Editing a nanobody against an Asteraceae ADP-ribosyl cyclase/cyclic ADP-ribose hydrolase

The surface this nanobody covered was mostly helical, with exposed hydrophobic side chains set among glutamates, lysines and amides. It belonged to an ADP-ribosyl cyclase/cyclic ADP-ribose hydrolase from Asteraceae, and the sequence used may be just one domain of that protein. All structures and binding verdicts here were computed, not measured.

Target sequence: MAFVMSFLSSSFSVPTKRCRYDVFLSFRGEDTRNNFVDHLYSALIQKGIHAFRDDKALDKGKRISPELLKAIEESRFVVVVFSKNYAHSTWCLDELVKIMECQNQVGQKVFPVFYHVDPSHVRGQKGDFDIAFQGHEKMFRGELNKVNNWRKALVAASDLSGWHVSVDNG

Starting nanobody: DVQLVESGGGVVQPGGSLRLSCVASGYSSPYSTFGWYRQAPGKEREKVAHIFTSGRTYYADSAKGRFTISRDESKNTVYLQMNSLRPEDTAAYYCRAFDYQELTPYWGQGTLVTVSS

Structure prediction before any mutation:
């Protein structure tokens, strides 16, 4: 909850422009649905903060939709929750590419949260992230540009100021 | 395969106006965003304007209030209306698309804008 308190105080203490959503949540539901993300979402709602939460658990292999692209574009802030299985989802990775393009193109504020994962493993695609990319390199051999852009998005997100949620606190 | 063809560049006096066009082909409209960049001699390429799939626009500080990006989906064309042009706006102007199905940027070959007396 330290992240939730810090994010709310630092991000919503200053009056700012109108967006359709205050916060877009990028996450792997399998890892986070009944824990961190549900608590974060509830806290945001209790503060009257309009959050977008899309559960991707049942849409394996599905491409990112135009509506999702617009939701990211129309969000004031983006929170990316990196977790054990985040990079196994091509939907999450496609979403991350969009998020990092928005950050690069218009300076959208992106807050990475490292939920029970080592930030250096996200940046370097090590451990569970390495396993995910070994699979992607096989599956997408004719589309290595896509795999490379997924890796670049992870590196770029890892270079932002972020929050660590350690196992010892849970 | 996405292709972008810019046009509308030329020579104009300070204070004048130009409208750049970027005709796009080979892409899916709901999955693409567009932008205008420029590169002056001896300088790095810089963002000028961007338009999202939602229609939301963004402008570099140097362009705000003078330039307007717009998109005509029926013609697959992105425009940059440039008003109150200054000598500092002299550059090659490039259209960029990003396709979120292919996760790939595409660039046009550029159109030259010269602002001089």
């Amino acid at each position: 909850m330290a992240f939730v308190m810090s994010f709310l105080s630092s991000s919503f203490s200053v009056p700012t422009k109108r967006c359709r959503y205050d916060v877009f949540l990028s996450f792997r539901g399998e890892d986070t649905r009944n824990n961190f993300v549900d608590h974060l979402y509830s806290a945001l709602i209790q503060k009257g903060i309009h959050a977008f939460r899309d559960d991707k658990a049942l849409d394996k292999g599905k491409r990112i939709s135009p509506e999702l692209l617009k939701a990211i574009e129309e969000s004031r802030f983006v929170v990316v929750v990196f977790s054990k299985n985040y990079a196994h989802s091509t939907w999450c990775l496609d979403e991350l590419v969009k998020i990092m393009e928005c950050q690069n193109q218009v300076g959208q504020k992106v807050f990475p949260v490292f939920y029970h994962v080592d930030p250096s493993h996200v940046r370097g695609q090590k451990g569970d992230f390495d396993i995910a990319f070994q699979g992607h390199e096989k599956m997408f051999r004719g589309e290595l540009n896509k795999v490379n852009n997924w890796r670049k998005a992870l590196v770029a997100a890892s270079d932002l100021s972020g929050w660590h949620v350690s196992v010892d606190n849970g | 395969d996405v292709q972008l063809v810019e046009s509308g560049g030329g020579v104009v006096q300070p204070g004048g106006s130009l409208r750049l066009s970027c005709v796009a082909s080979g892409y899916s409209s709901p999955y693409s965003t567009f932008g205008w960049y420029r590169q002056a001699p001896g300088k790095e390429r810089e963002k000028v304007a961007h338009i999202f799939t939602s229609g939301r626009t963004y402008y570099a500080d140097s362009a705000k209030g003078r330039f307007t990006i717009s998109r005509d989906e029926s013609k697959n064309t992105v425009y940059l209306q440039m008003n109150s042009l200054r000598p500092e706006d002299t550059a090659a102007y490039y259209c960029r698309a990003f396709d979120y199905q292919e996760l790939t940027p595409y660039w046009g070959q550029g159109t030259l804008v010269t602002v001089s007396s």

Numbering runs sequentially along each chain and follows no antibody scheme. In the starting model, the binder's CDR1 rested on target P66, and CDR2 gathered around target E73 and V106. In CDR3, R96 formed a salt bridge with target E101, while F98, Y100 and L103 covered a patch around target V97. Framework residues Y37 and K47 reached target Q105. A script made each variant from the best design so far, called the incumbent below.

1. Following T53I, Y100F and T104R, the complex showed improved predicted binding. In CDR2, I53 gave up threonine's side-chain hydrogen bond to target E73, kept the backbone one, and settled against target L69 and K70. In CDR3, F100 retained tyrosine's contacts with target L69, K98 and E101, suggesting that the hydroxyl was dispensable. R104 only grazed target N145, as threonine had. No single edit could be credited, and all three passed into the new incumbent.

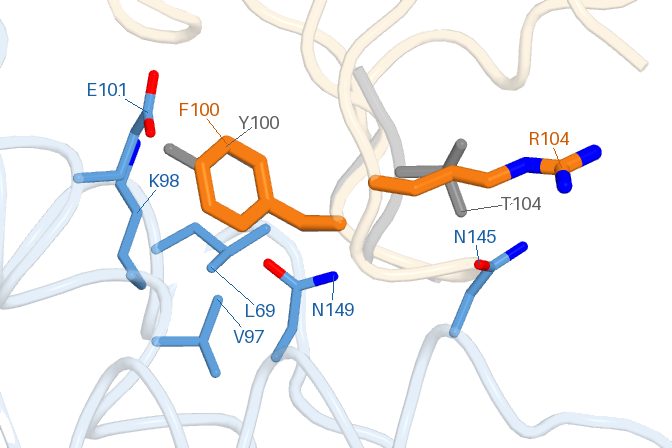
Y100F and T104R near target L69, K98, E101 and N145, with old side chains gray, new ones orange and target residues blue. Each close-up shows one of several predicted models, with close polar atoms joined by dashes; the description keeps to bonds found in a majority of the models.

2. The binder bearing F52L, I53V, S54N and L103K was predicted to engage the target far less tightly than the incumbent. The CDR2 edits largely preserved their contacts, although N54 moved its side-chain hydrogen bond from target E73 to E74. In CDR3, K103 left the hydrophobic target residues V97 and W150, gaining a salt bridge to D94 but lying near the like charge of K146. Trading that nonpolar contact for mixed electrostatics was a plausible cause, and the variant was dropped.

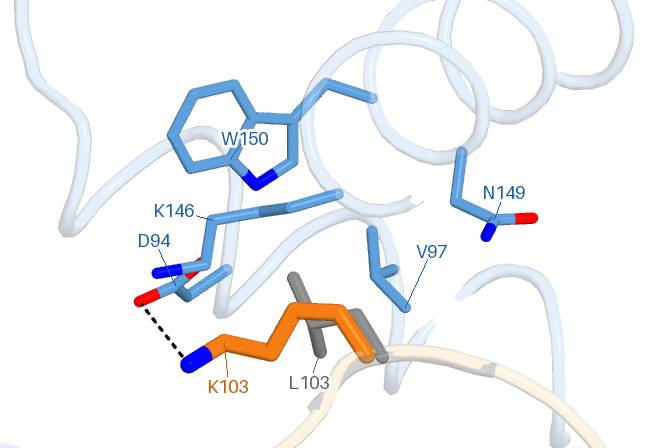
L103K among target D94, V97, K146, N149 and W150.

3. The next variant carried F100G, and the computed verdict was neutral for binding. The CDR3 ring had lain against target L69, K98 and E101, whereas glycine merely brushed I64 and L69. Binder S54 also lost its hydrogen bonds to target E73, while I53 gained contact there. The contacts did not explain why so much could go at no evident cost. The incumbent kept F100.

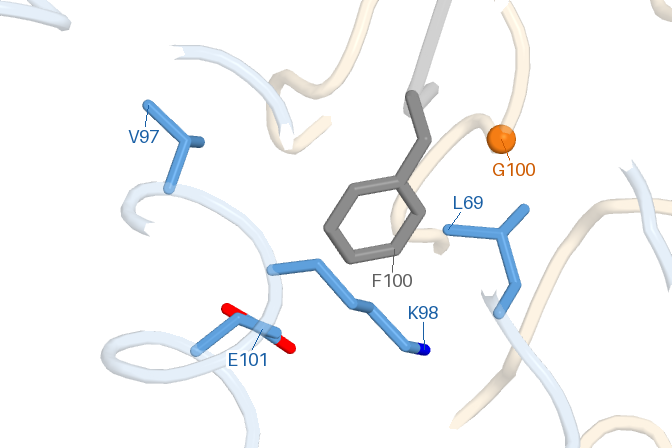
F100G beside target L69, V97, K98 and E101.

4. With Y31D, I53M and F100Q, the modelled complex showed impaired binding. In CDR1, D31 touched target L69 instead of P66, and binder P30 also let go of P66. M53 spread onto target P66 and E73, while Q100 lost target E101 and hydrogen-bonded to the backbone of D94. Since glycine had been tolerated at 100, the carboxylate placed against a leucine by Y31D was a reasonable suspect, though untested alone. None of these edits was kept.

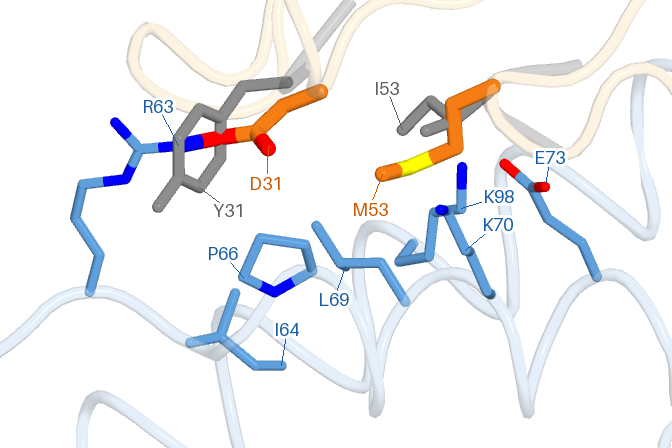
I53M and Y31D near target P66, L69, K70 and E73.

5. The binder bearing S54T was expected to hold the target about as tightly as the incumbent. Threonine preserved serine's backbone and side-chain hydrogen bonds to target E73 and its contact with E74, and it also touched K70. The shared hydroxyl apparently did the same job, with little gained from the extra methyl. S54 stayed.

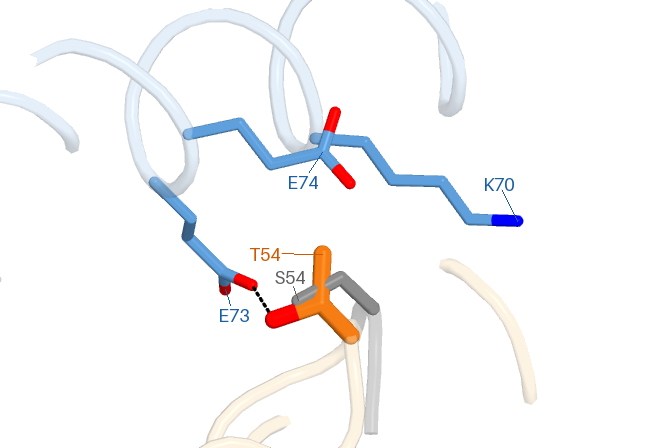
S54T beside target K70, E73 and E74.

6. The edit was P30E, and the predicted verdict was stabilizing for binding. E30 leaned on target P66 just as proline had, with no salt bridge. Its CDR1 neighbor Y31, however, gained a hydrogen bond to the backbone of target I64 and contact with L69. Removing proline's backbone constraint may have let the loop settle better, so the charge need not have been the reason. This variant became the incumbent.

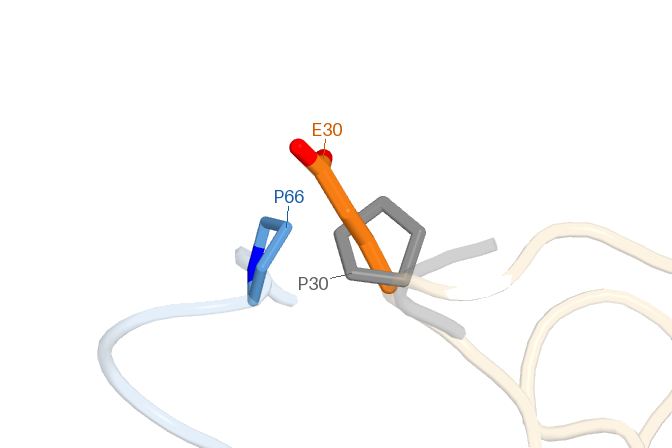
P30E beside target P66.

7. Following Y58R, the complex showed greatly impaired predicted binding. The CDR2 tyrosine had rested on target V106. Arginine still touched that valine and added a hydrogen bond to its backbone, while binder F52 lost target C102. An aromatic ring probably suited this nonpolar spot better than a flexible, charged chain, although the contact changes looked small for so large a drop. The incumbent stood.

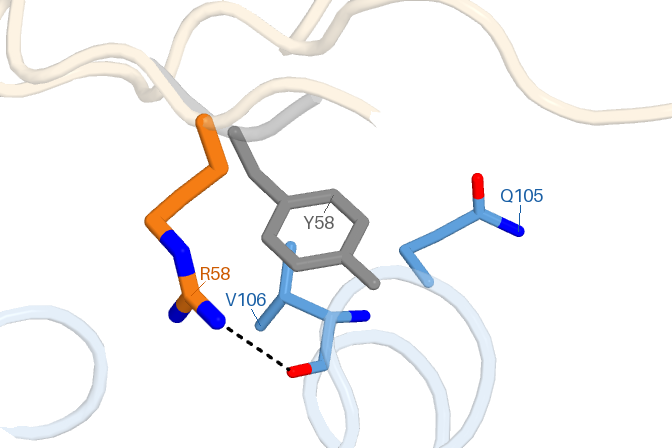
Y58R beside target Q105 and V106.

8. The binder bearing Y31H, T33I, F52V and Y58K was predicted to engage far less tightly than the incumbent. It could not be placed reliably on the target, so its new contacts were unknown. Previously, Y31 had covered target P66 and L69, T33 had skimmed target E73 and K98, and F52 and Y58 had shared target V106. Replacing three large rings may have removed too much packing at once. The edits were discarded.

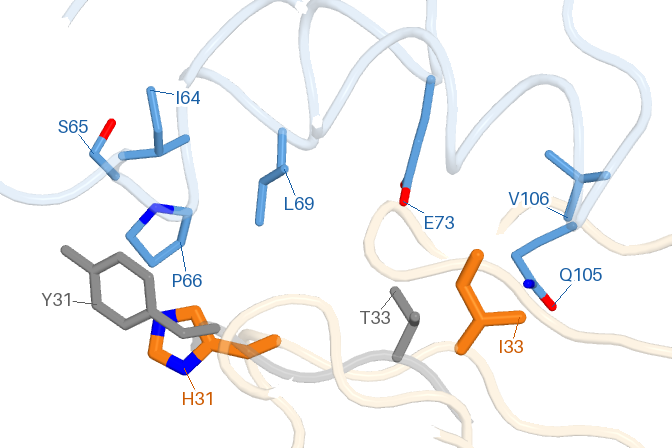
Y31H and T33I with target I64, P66, L69 and E73.

9. For S54P, Y58F and R96M, the computed verdict was strongly destabilizing. Again no trustworthy binding geometry emerged. Proline lacks both the hydroxyl and the backbone NH that S54 could offer target E73, and methionine cannot replace the salt bridge from R96 to target E101. Either loss seemed a likelier cause than the conservative Y58F over target V106, but none was isolated. The incumbent was unchanged.

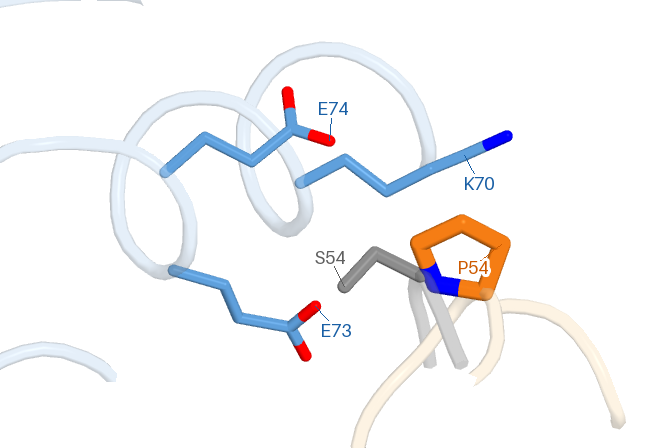
S54P laid onto the incumbent's pose, beside target K70, E73 and E74.

10. After H50Y, F52L, E102V and P105E, the modelled complex showed improved binding. In CDR2, Y50 kept histidine's contacts with target Q105 and V106, and L52 held target E73 and V106 while losing C102. In CDR3, E102 had sat near the like charge of target E143; valine removed that pairing and made a backbone hydrogen bond to target N145. Position 105 of the binder made no steady contact before or after. Relief of repulsion was a plausible contributor, though the credit belonged to the set, which became the incumbent. F52L now looked less likely to have caused the drop in variant 2.

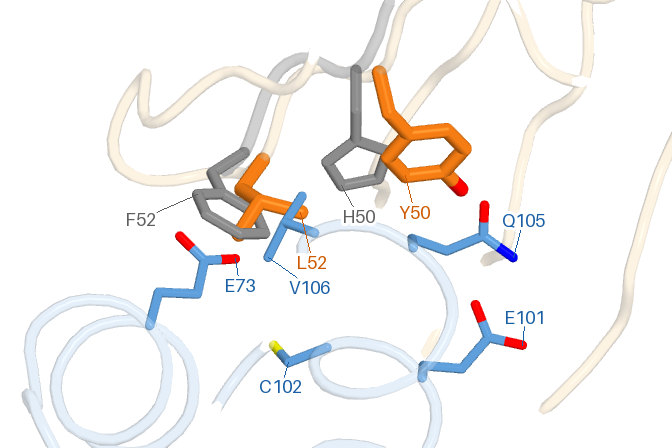
F52L and H50Y near target E73, C102, Q105 and V106.

11. The binder bearing Y31Q, T33E and R96H was expected to bind far less tightly than the incumbent. The model gave no dependable placement, leaving only the old contacts to reason from. The edits removed the ring on target P66 and L69, added an acid near target E73, and replaced the arginine paired with target E101 by a shorter, mostly neutral histidine. That shift in charge probably suited the two target glutamates poorly. Nothing was carried forward.

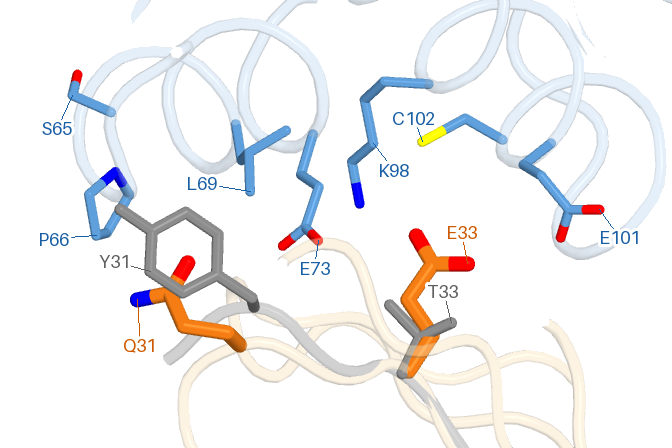
T33E and Y31Q laid onto the incumbent's pose, near target P66, L69, E73 and K98.

12. The edits were E30F, S54Y and F98R, and the predicted verdict was strongly destabilizing. F30 lost target P66. The bulky Y54 gave up the side-chain hydrogen bond to target E73 and reached the backbone of P66. R98 gained a salt bridge to target E101 and a hydrogen bond to N149, but left V97. The whole binder shifted, and F100 came off target L69, suggesting that the new polar bonds could not compensate for disturbed packing. The incumbent remained.

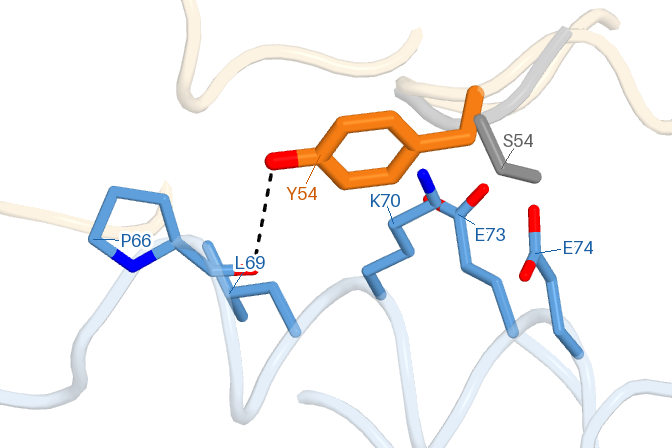
S54Y among target P66, L69, K70, E73 and E74.

13. Following S29I, E30S, T33D and I53V, predicted binding was essentially unchanged. Position 29 still had no steady contact, S30 only grazed target P66, and V53 reproduced isoleucine's contacts. D33 formed a salt bridge with target K98 but sat near E73 and E101, so attraction and repulsion may have cancelled. Tolerance of S30 fitted the idea that losing proline had mattered more than gaining glutamate. The variant was not adopted.

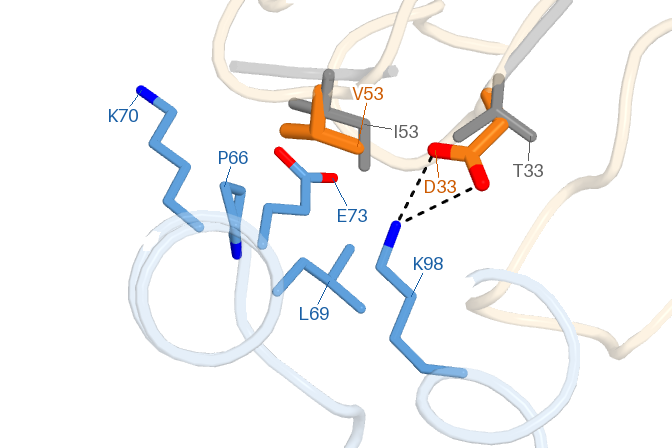
I53V and T33D near target L69, K70, E73 and K98.

14. The binder bearing I53R was predicted to engage about as tightly as the incumbent. Arginine lost isoleucine's packing against target L69 and K70 but kept the backbone hydrogen bond to E73, and binder S54 picked up contact with target K70. A main-chain bond does not require a particular side chain, which may explain the tolerance. I53 was retained.

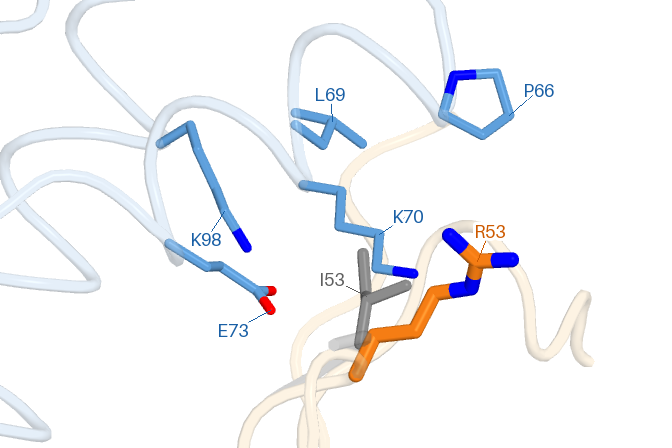
I53R near target L69, K70 and E73.

15. For R96S, V102I and L103I, the computed verdict was destabilizing. S96 lost the salt bridge to target E101, although binder Y50 gained a hydrogen bond to that glutamate. I102 and I103 both lost backbone hydrogen bonds to target N145, and I103 kept target V97 but left W150 for D94 and N149. The missing charge pair and the altered fit of CDR3 could each have contributed. The incumbent stood.

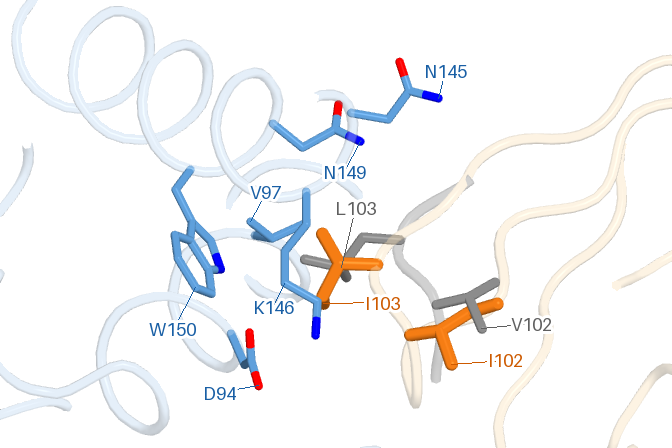
L103I and V102I among target V97, N145, K146, N149 and W150.

The best design overall was variant 10, which carried P30E, H50Y, F52L, T53I, Y100F, E102V, T104R and P105E. Its predicted binding was far better than that of the starting nanobody, and its interface was modelled with confidence.

Final sequence: DVQLVESGGGVVQPGGSLRLSCVASGYSSEYSTFGWYRQAPGKEREKVAYILISGRTYYADSAKGRFTISRDESKNTVYLQMNSLRPEDTAAYYCRAFDFQVLREYWGQGTLVTVSS

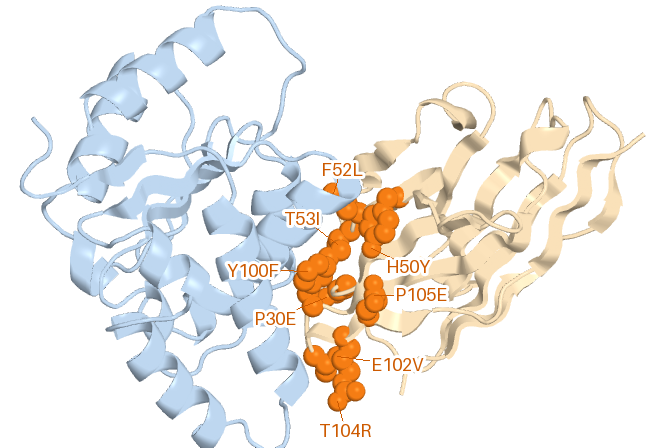
The final complex, with the target pale blue, the binder pale orange and side chains that differ from the start as orange spheres.

The predictions favored nonpolar cover over the target's hydrophobic spots: binder Y31 on target P66 and L69, binder Y50, L52 and Y58 around target V106, and binder F98 and L103 on target V97, with L103 also reaching W150. They also favored R96 opposite target E101, a small hydroxyl side chain at binder 54 facing target E73, glutamate over proline at binder 30, and an uncharged residue at binder 102. Binder positions 53 and 100 were more forgiving than their contacts suggested.

The clearest thing to avoid was arginine at binder 58, which sharply weakened predicted binding on its own. Positive charge at binder 98 or 103, proline or a bulky ring at 54, and replacement of Y31 or R96 also appeared only in poorer variants, but always alongside other edits, so those warnings were less certain.